The target is a bacterial protein containing a glutaredoxin domain, and the sequence used here may be just one domain of it.

Target sequence: MDLYIKPECPWCIAVVAWLKKNGYRYREHDVIADQNRFDEMVEMTGQSFAPSMRLQVEGSVDKILSDFGVEELVDFIEEVGLEADDI

The site has a largely nonpolar helical patch of Pro10, Trp11, Ile13 and Ala14. Loops contribute Glu8, Cys9, Phe49, Ala50, Asp67, Phe68 and Gly69, and another helix supplies Glu72.

The starting design is a 68-residue minibinder: MSLEEFFEIARRRMGEENAIEFVNFVLETTGYAYSDSVALDIIDQAERRAKRRALRRAARLGLLHLLQ

Co-folded model of the target and the binder:
């Protein structure tokens, strides 16, 4: 999971907290600090709001979720059947 | 800008109920310590999200034609 965030965004903070609490792994990209990651987010989603994500699914096209909060993230995880990492 | 100004702008853009929910969410997550430009960007995003929720609700209730 590649997660595109803005550090001062309240939805980004809530999503990151949820992912950590539930044991999901992700790569975090700060689009304020890194223009290349910002350009990637805009190209991938067609818009500039964070948080946005790209999920690589083995044997399938990448899944994209844009301008989302925890509610949308939970629905997405259920839809694709994404499992948290085993501890 | 002050927290009062931030709330007032949000209230005008998304209505009182949405603005109260949004400002409480901000206080619970980041607290209010934004520059003016960041504060306005976050209000824009909250308004977009509020409109999205209203359209989804209207579609579920079959009332989309009343949002003219």
């Amino acid at each position: 999971m590649d997660l595109y965030i803005k550090p001062e965004c309240p939805w980004c903070i809530a999503v990151v907290a949820w992912l950590k609490k539930n044991g999901y792994r992700y790569r975090e990209h700060d689009v304020i600090a890194d223009q290349n990651r910002f350009d990637e987010m805009v190209e991938m989603t067609g818009q500039s709001f964070a948080p946005s994500m790209r999920l690589q699914v083995e044997g399938s096209v990448d899944k994209i979720l844009s301008d989302f909060g925890v509610e949308e993230l939970v629905d997405f995880i259920e839809e694709v059947g994404l499992e948290a990492d085993d501890i | 800008m002050s927290l009062e100004e931030f709330f007032e702008i949000a209230r005008r853009r998304m209505g009182e109920e949405n603005a109260i929910e949004f400002v409480n969410f901000v206080l619970e997550t980041t607290g209010y310590a934004y520059s003016d430009s960041v504060a306005l960007d976050i209000i824009d995003q909250a308004e977009r999200r509020a409109k999205r929720r209203a359209l989804r609700r209207a579609a579920r209730l079959g009332l989309l034609h009343l949002l003219q």

Its second and third helices face the site. Each mutant is made from the best design so far, called the template, and compared with it. All structures and effects on binding described here are computed, not measured.

## Position 48

Binder Arg48, in the third helix, lies against target Phe49 and forms a salt bridge with Asp67. What does R48H do?

Computed binding goes up, and this mutant becomes the template. His48 gives up the salt bridge but stays against target Phe49, while binder Thr29 gains contact with target Ile13. A compact aromatic ring may suit the neighbouring phenylalanine better than a long, flexible chain.

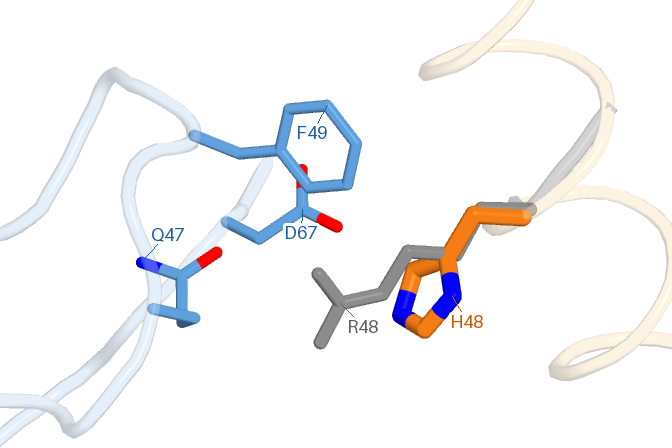
R48H, with the old side chain gray, the new one orange, and target Gln47, Phe49 and Asp67 blue. Throughout, dashed lines are the polar contacts of just the one model drawn; a bond that most other predictions lack is treated as absent in the text.

## Position 45

Binder Gln45, in the third helix, touches target Trp11 and Phe49 and hydrogen bonds to Asp67 and the Ala50 backbone. How does Q45W fare?

It ranks far lower. The tryptophan meets target Lys6, Cys9 and Phe49, but loses the hydrogen bonds and Trp11, which binder Ile42 also stops touching. The bulky ring probably cannot reproduce glutamine's polar fit.

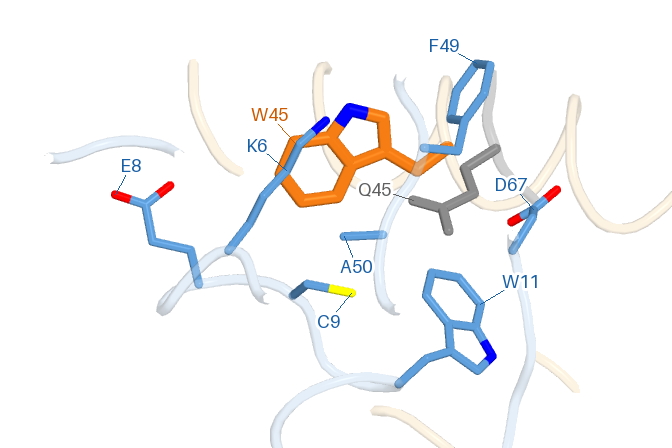
Q45W among target residues including Lys6, Cys9, Trp11, Phe49, Ala50 and Asp67.

## Position 25

In the second helix, binder Phe25 covers target Pro10, Trp11 and Ala14. What follows from F25M, which keeps the position nonpolar?

The modelled interaction gets weaker. Methionine retains target Pro10 and Trp11 but misses Ala14, suggesting that a slender chain covers this patch less fully than a ring.

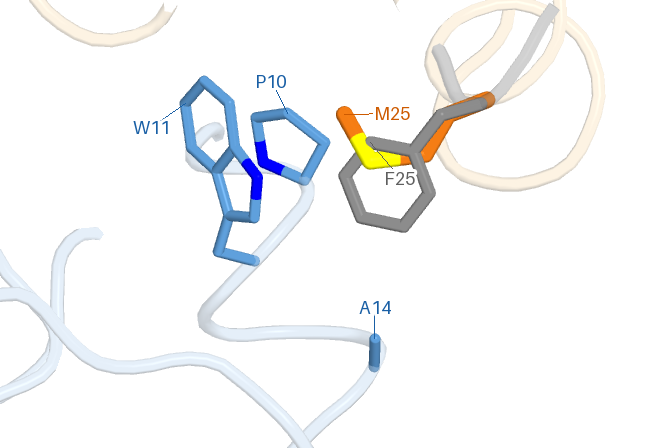
F25M beside target Pro10, Trp11 and Ala14.

## Phenylalanine at 45

Q45F puts a smaller ring than tryptophan where binder Gln45 hydrogen bonds to target Ala50 and Asp67. Which way does the prediction move?

Computed binding goes down sharply. The ring keeps contact with target Trp11 and Phe49 but cannot make those hydrogen bonds, and binder Arg49 loses its bonds to target Asp67. Gains elsewhere, including a salt bridge from binder Arg53 to target Glu71, apparently cannot replace this polar network.

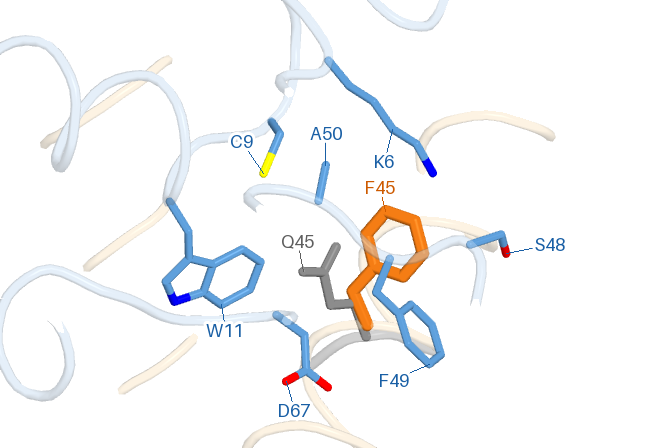
Q45F with target residues including Trp11, Phe49, Ala50 and Asp67.

## Position 29

Binder Thr29, in the second helix, rests on target Pro10 and Ile13. What happens when T29Y enlarges it?

The predicted effect is negative. Tyrosine adds target Ala14, and binder Tyr34 gains a hydrogen bond to the target's Glu8 backbone, but binder Thr30 loses target Ile13. The ring may disturb neighbouring packing, although the contacts alone do not settle this.

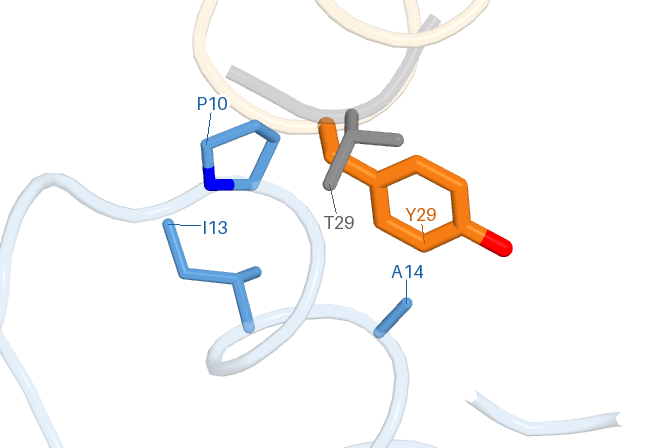
T29Y beside target Pro10, Ile13 and Ala14.

## Leucine at 25

F25L puts a branched side chain where the binder's ring spans target Pro10, Trp11 and Ala14. How does leucine compare?

This mutant ranks lower. Leucine misses target Ala14, and binder Thr30 leaves target Pro10 and Ile13, although binder Val26 and Tyr34 gain contacts. As with methionine, incomplete coverage of the patch is a likely cause.

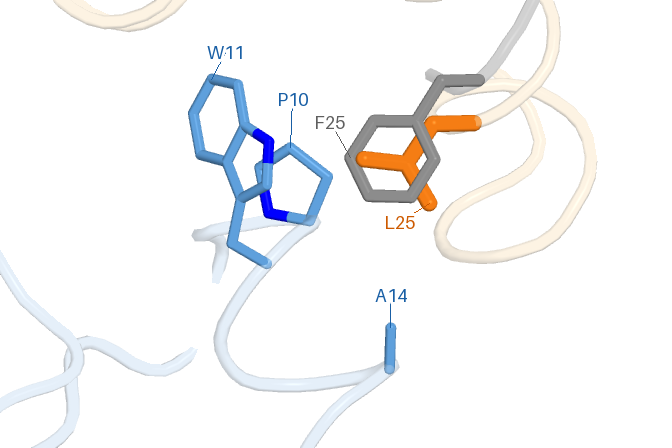
F25L with target Pro10, Trp11 and Ala14.

## Positions 34 and 52

Binder Tyr34, in a loop, touches target Glu8. Binder Arg52, in the third helix, forms salt bridges with target Asp67 and Glu72 and hydrogen bonds to the Asp67 backbone. What do Y34S and R52E do together?

They are predicted to impair binding. Serine only grazes target Glu8, glutamate finds no lasting partner, and binder Thr29 loses target Ile13. Repulsion between the new glutamate and the target's acids is plausible, but neither replacement is tested alone.

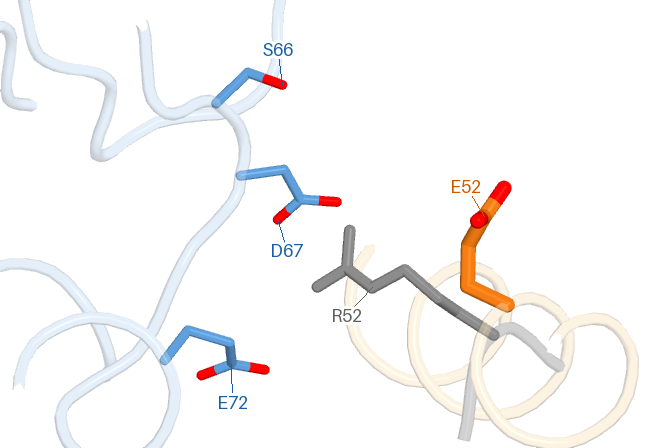
R52E near target Ser66, Asp67 and Glu72.

## Asparagine at 48

The template's His48 sits against target Phe49. What comes of exchanging its ring for an amide in H48N?

Computed binding goes down. Asparagine still touches target Phe49, so no change of partner explains the result. Histidine's lead over both arginine and asparagine suggests that the ring makes a better contact.

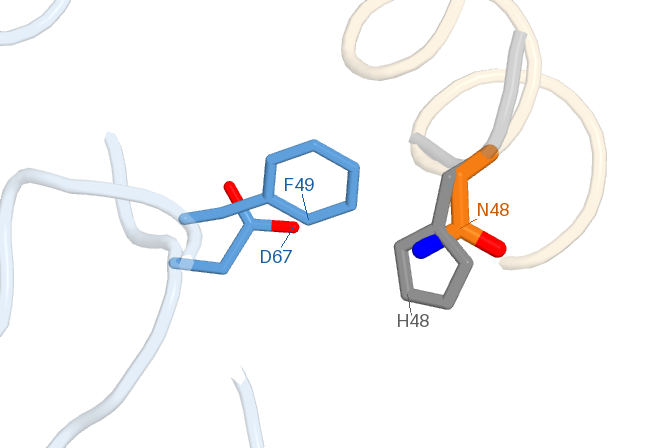
H48N beside target Phe49 and Asp67.

## Position 49

Binder Arg49, in the third helix, lies against target Trp11 and Phe68, forms salt bridges with Asp67 and Glu72, and hydrogen bonds to the Asp67 backbone. What is the effect of R49V?

The modelled interaction gets much weaker. Valine retains only target Trp11, and binder Thr29 loses target Ile13. A short, neutral side chain seems to lack both the reach and the charge this position uses.

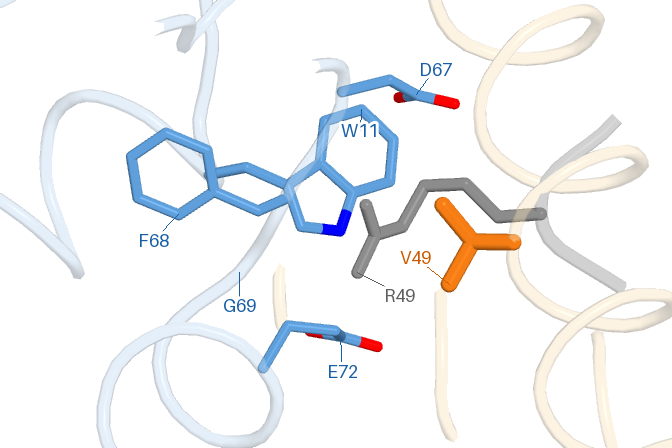
R49V with target Trp11, Asp67, Phe68, Gly69 and Glu72.

## Positions 25 and 29

Binder Phe25 and Thr29 together cover target Pro10, Trp11, Ile13 and Ala14. How do F25M and T29Y behave in combination?

The pair ranks lower than the template. Tyrosine picks up target Ala14, which methionine lets go, but binder Thr30 again loses target Ile13. A ring at 29 apparently does not substitute for one at 25.

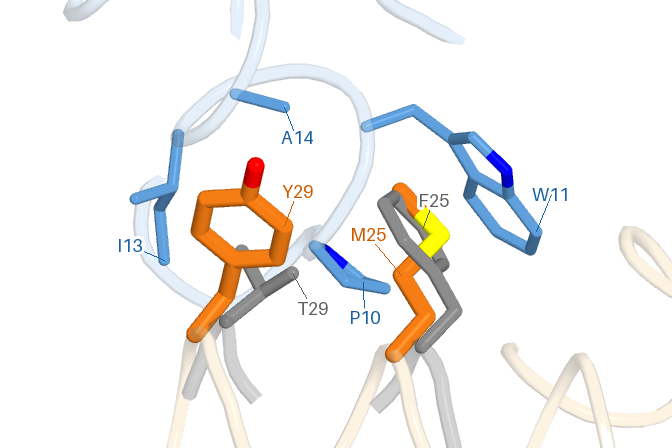
T29Y and F25M with target Pro10, Trp11, Ile13 and Ala14.

## Positions 25 and 38

F25I replaces the binder's ring on the nonpolar patch, while V38N changes a third-helix valine touching target Glu8. Where does this mutant land?

It ranks far lower. Isoleucine holds only target Pro10, and asparagine makes no stable contact. Despite some gains elsewhere, binder Thr30 leaves the patch and binder Arg49 loses its salt bridge to target Asp67. Poorer packing probably contributes, though this mutant cannot separate the two replacements.

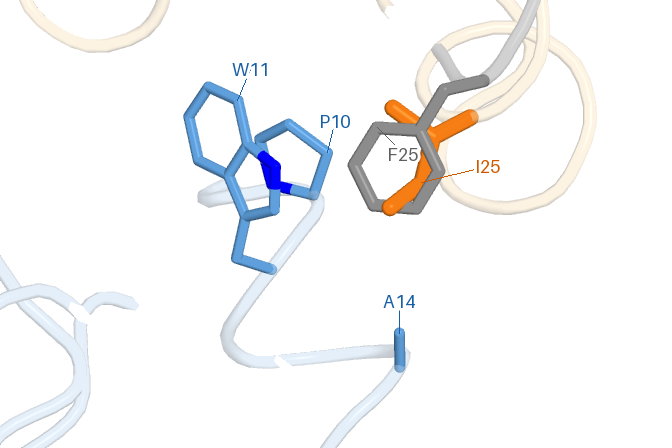
F25I from the double mutant, with target Pro10, Trp11 and Ala14.

## Isoleucine at 25

What does F25I do alone, replacing the ring over target Pro10, Trp11 and Ala14 while binder Val38 stays?

The predicted effect is strongly negative, so this replacement suffices for a large loss. Isoleucine merely brushes target Pro10 and Trp11, and binder Thr30 again leaves the patch. Branching next to the backbone may make it fit worse than leucine or methionine.

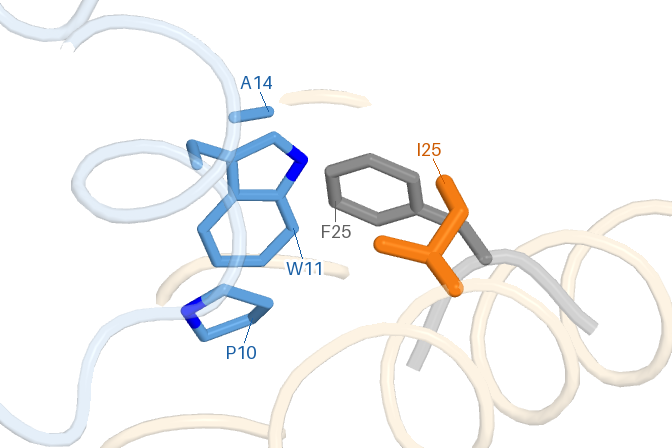
F25I alone, with target Pro10, Trp11 and Ala14.

## Position 42

Binder Ile42, in the third helix, makes nonpolar contact with target Pro10 and Trp11. How does the polar replacement I42N fare?

It is predicted to improve binding and joins R48H in the template. Asparagine trades the old packing for a hydrogen bond to the backbone of target Glu8. Satisfying a backbone group at the edge of the patch may be worth more than the nonpolar contact given up.

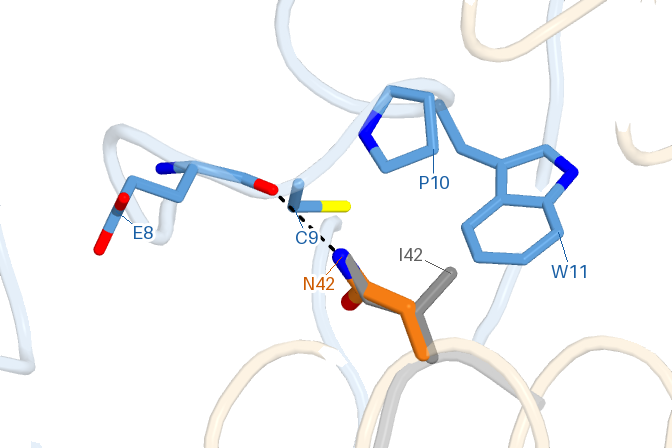
I42N beside target Glu8, Cys9, Pro10 and Trp11.

## Position 65

Binder His65, late in the third helix, has no regular contact with the target. What does the positive charge of H65K bring?

Computed binding is essentially unchanged, and the template keeps histidine. Binder Arg52 gains a salt bridge to target Glu72, but the lysine itself finds no partner, probably because it lies too far away.

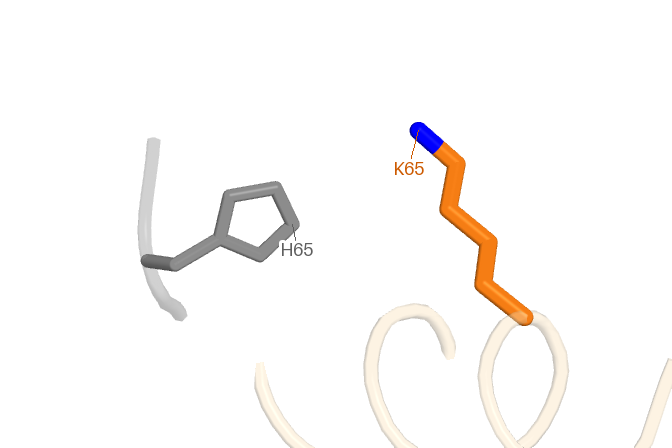
H65K, with the old binder laid onto the new pose and no target residue near enough to draw.

## Positions 30 and 45

Binder Thr30, in the second helix, touches target Pro10, while binder Gln45 contacts target Trp11, Phe49, Ala50 and Asp67. What results from T30Y with Q45V?

The mutant ranks far lower. Its placement on the target is too uncertain for new contacts to be read. Losing glutamine's hydrogen bonds would fit the other results at 45, but the tyrosine may also contribute.

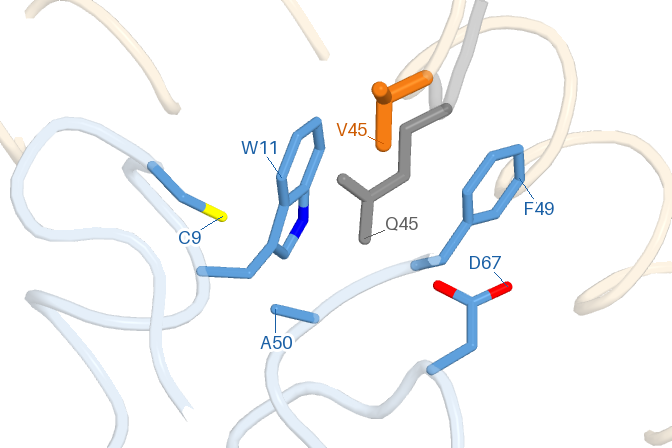
Q45V with target Cys9, Trp11, Phe49, Ala50 and Asp67.

## Positions 40 and 62

Neither Leu40 nor Gly62, in the binder's third helix, consistently touches the target. What happens with L40R and G62R together?

The modelled interaction gets stronger, and both replacements enter the template. Neither arginine settles against the target, so contacts do not explain the gain. Long-range attraction to an acidic target or a steadier helix could contribute, and neither replacement can be credited separately.

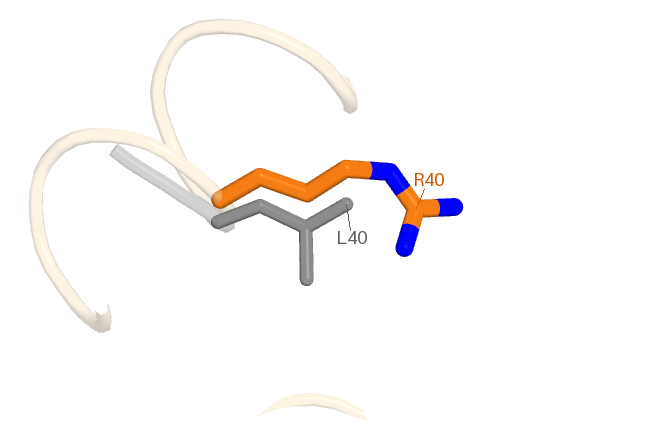
L40R, with no target residue close enough to show.

## Methionine at 49

Binder Arg49 rests on target Trp11 and pairs with Asp67 and Glu72. How does R49M, long but uncharged, compare?

Computed binding goes down. Methionine touches target Trp11, Asp67 and Phe68 without arginine's polar bonds, while binder Arg53 and Arg57 gain salt bridges to target Glu72 and Glu71, respectively. The loss is milder than valine's on the earlier template, suggesting that both length and charge matter.

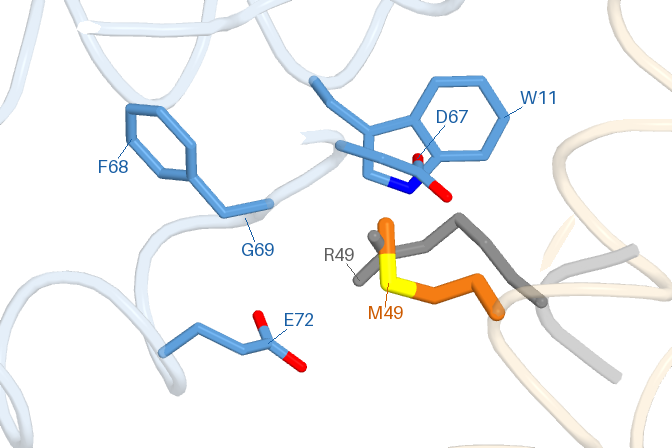
R49M with target Trp11, Asp67, Phe68, Gly69 and Glu72.

## Positions 25 and 34

Binder Phe25 covers target Pro10, Trp11 and Ala14, while binder Tyr34 now only skims target Glu8 and Pro10. What do F25E and Y34W produce?

They are predicted to impair binding greatly. Tryptophan reaches target Pro10, but glutamate makes no lasting contact, and binder Thr29 loses target Pro10 and Ile13. A charge facing the nonpolar patch is a likely cause, though its effect is not isolated.

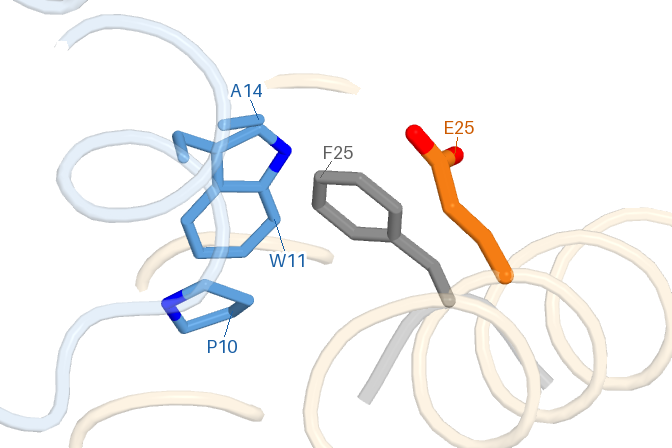
F25E beside target Pro10, Trp11 and Ala14.

## What the target asks of a binder

The best design carries R48H, I42N, L40R and G62R. It ranks far higher than the start, and its interface is predicted with confidence.

Final sequence: MSLEEFFEIARRRMGEENAIEFVNFVLETTGYAYSDSVARDNIDQAEHRAKRRALRRAARLRLLHLLQ

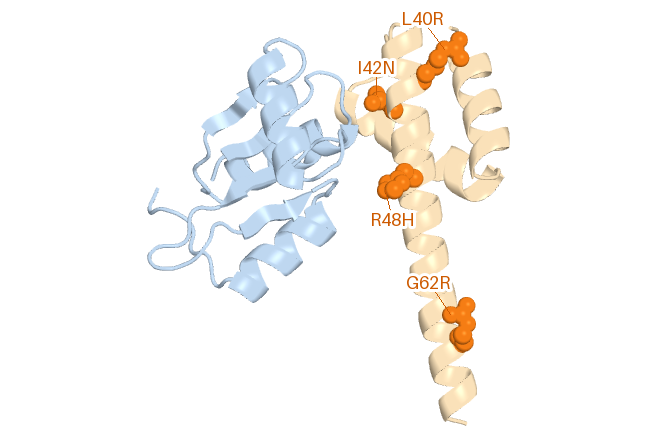
The final complex, with the target pale blue, the binder pale orange and side chains that differ from the start as orange spheres.

The predictions favor broad nonpolar cover over target Pro10, Trp11 and Ala14, which phenylalanine supplies best among the residues tried at binder position 25. Nearby, they prefer the small Thr29 to tyrosine. Binder Phe22 and Ala46 also lie against target Trp11, but are never varied.

Along the binder's third helix, they favor amides that hydrogen bond to the target backbone: Asn42 to target Glu8, and Gln45 to target Ala50. Binder position 48 does best with a histidine ring against target Phe49. Long, positive side chains suit the acidic region around target Asp67 and Glu72, with direct evidence for binder Arg49 and only a paired replacement supporting Arg52. Arginines at binder positions 40 and 62 are favored as a pair, for uncertain reasons.

The changes to avoid, according to these predictions, are aliphatic replacements at 25, especially isoleucine, aromatic rings at 45, and uncharged side chains at 49. Acidic residues at 25 and 52 also look unfavorable, although each appears only alongside another replacement.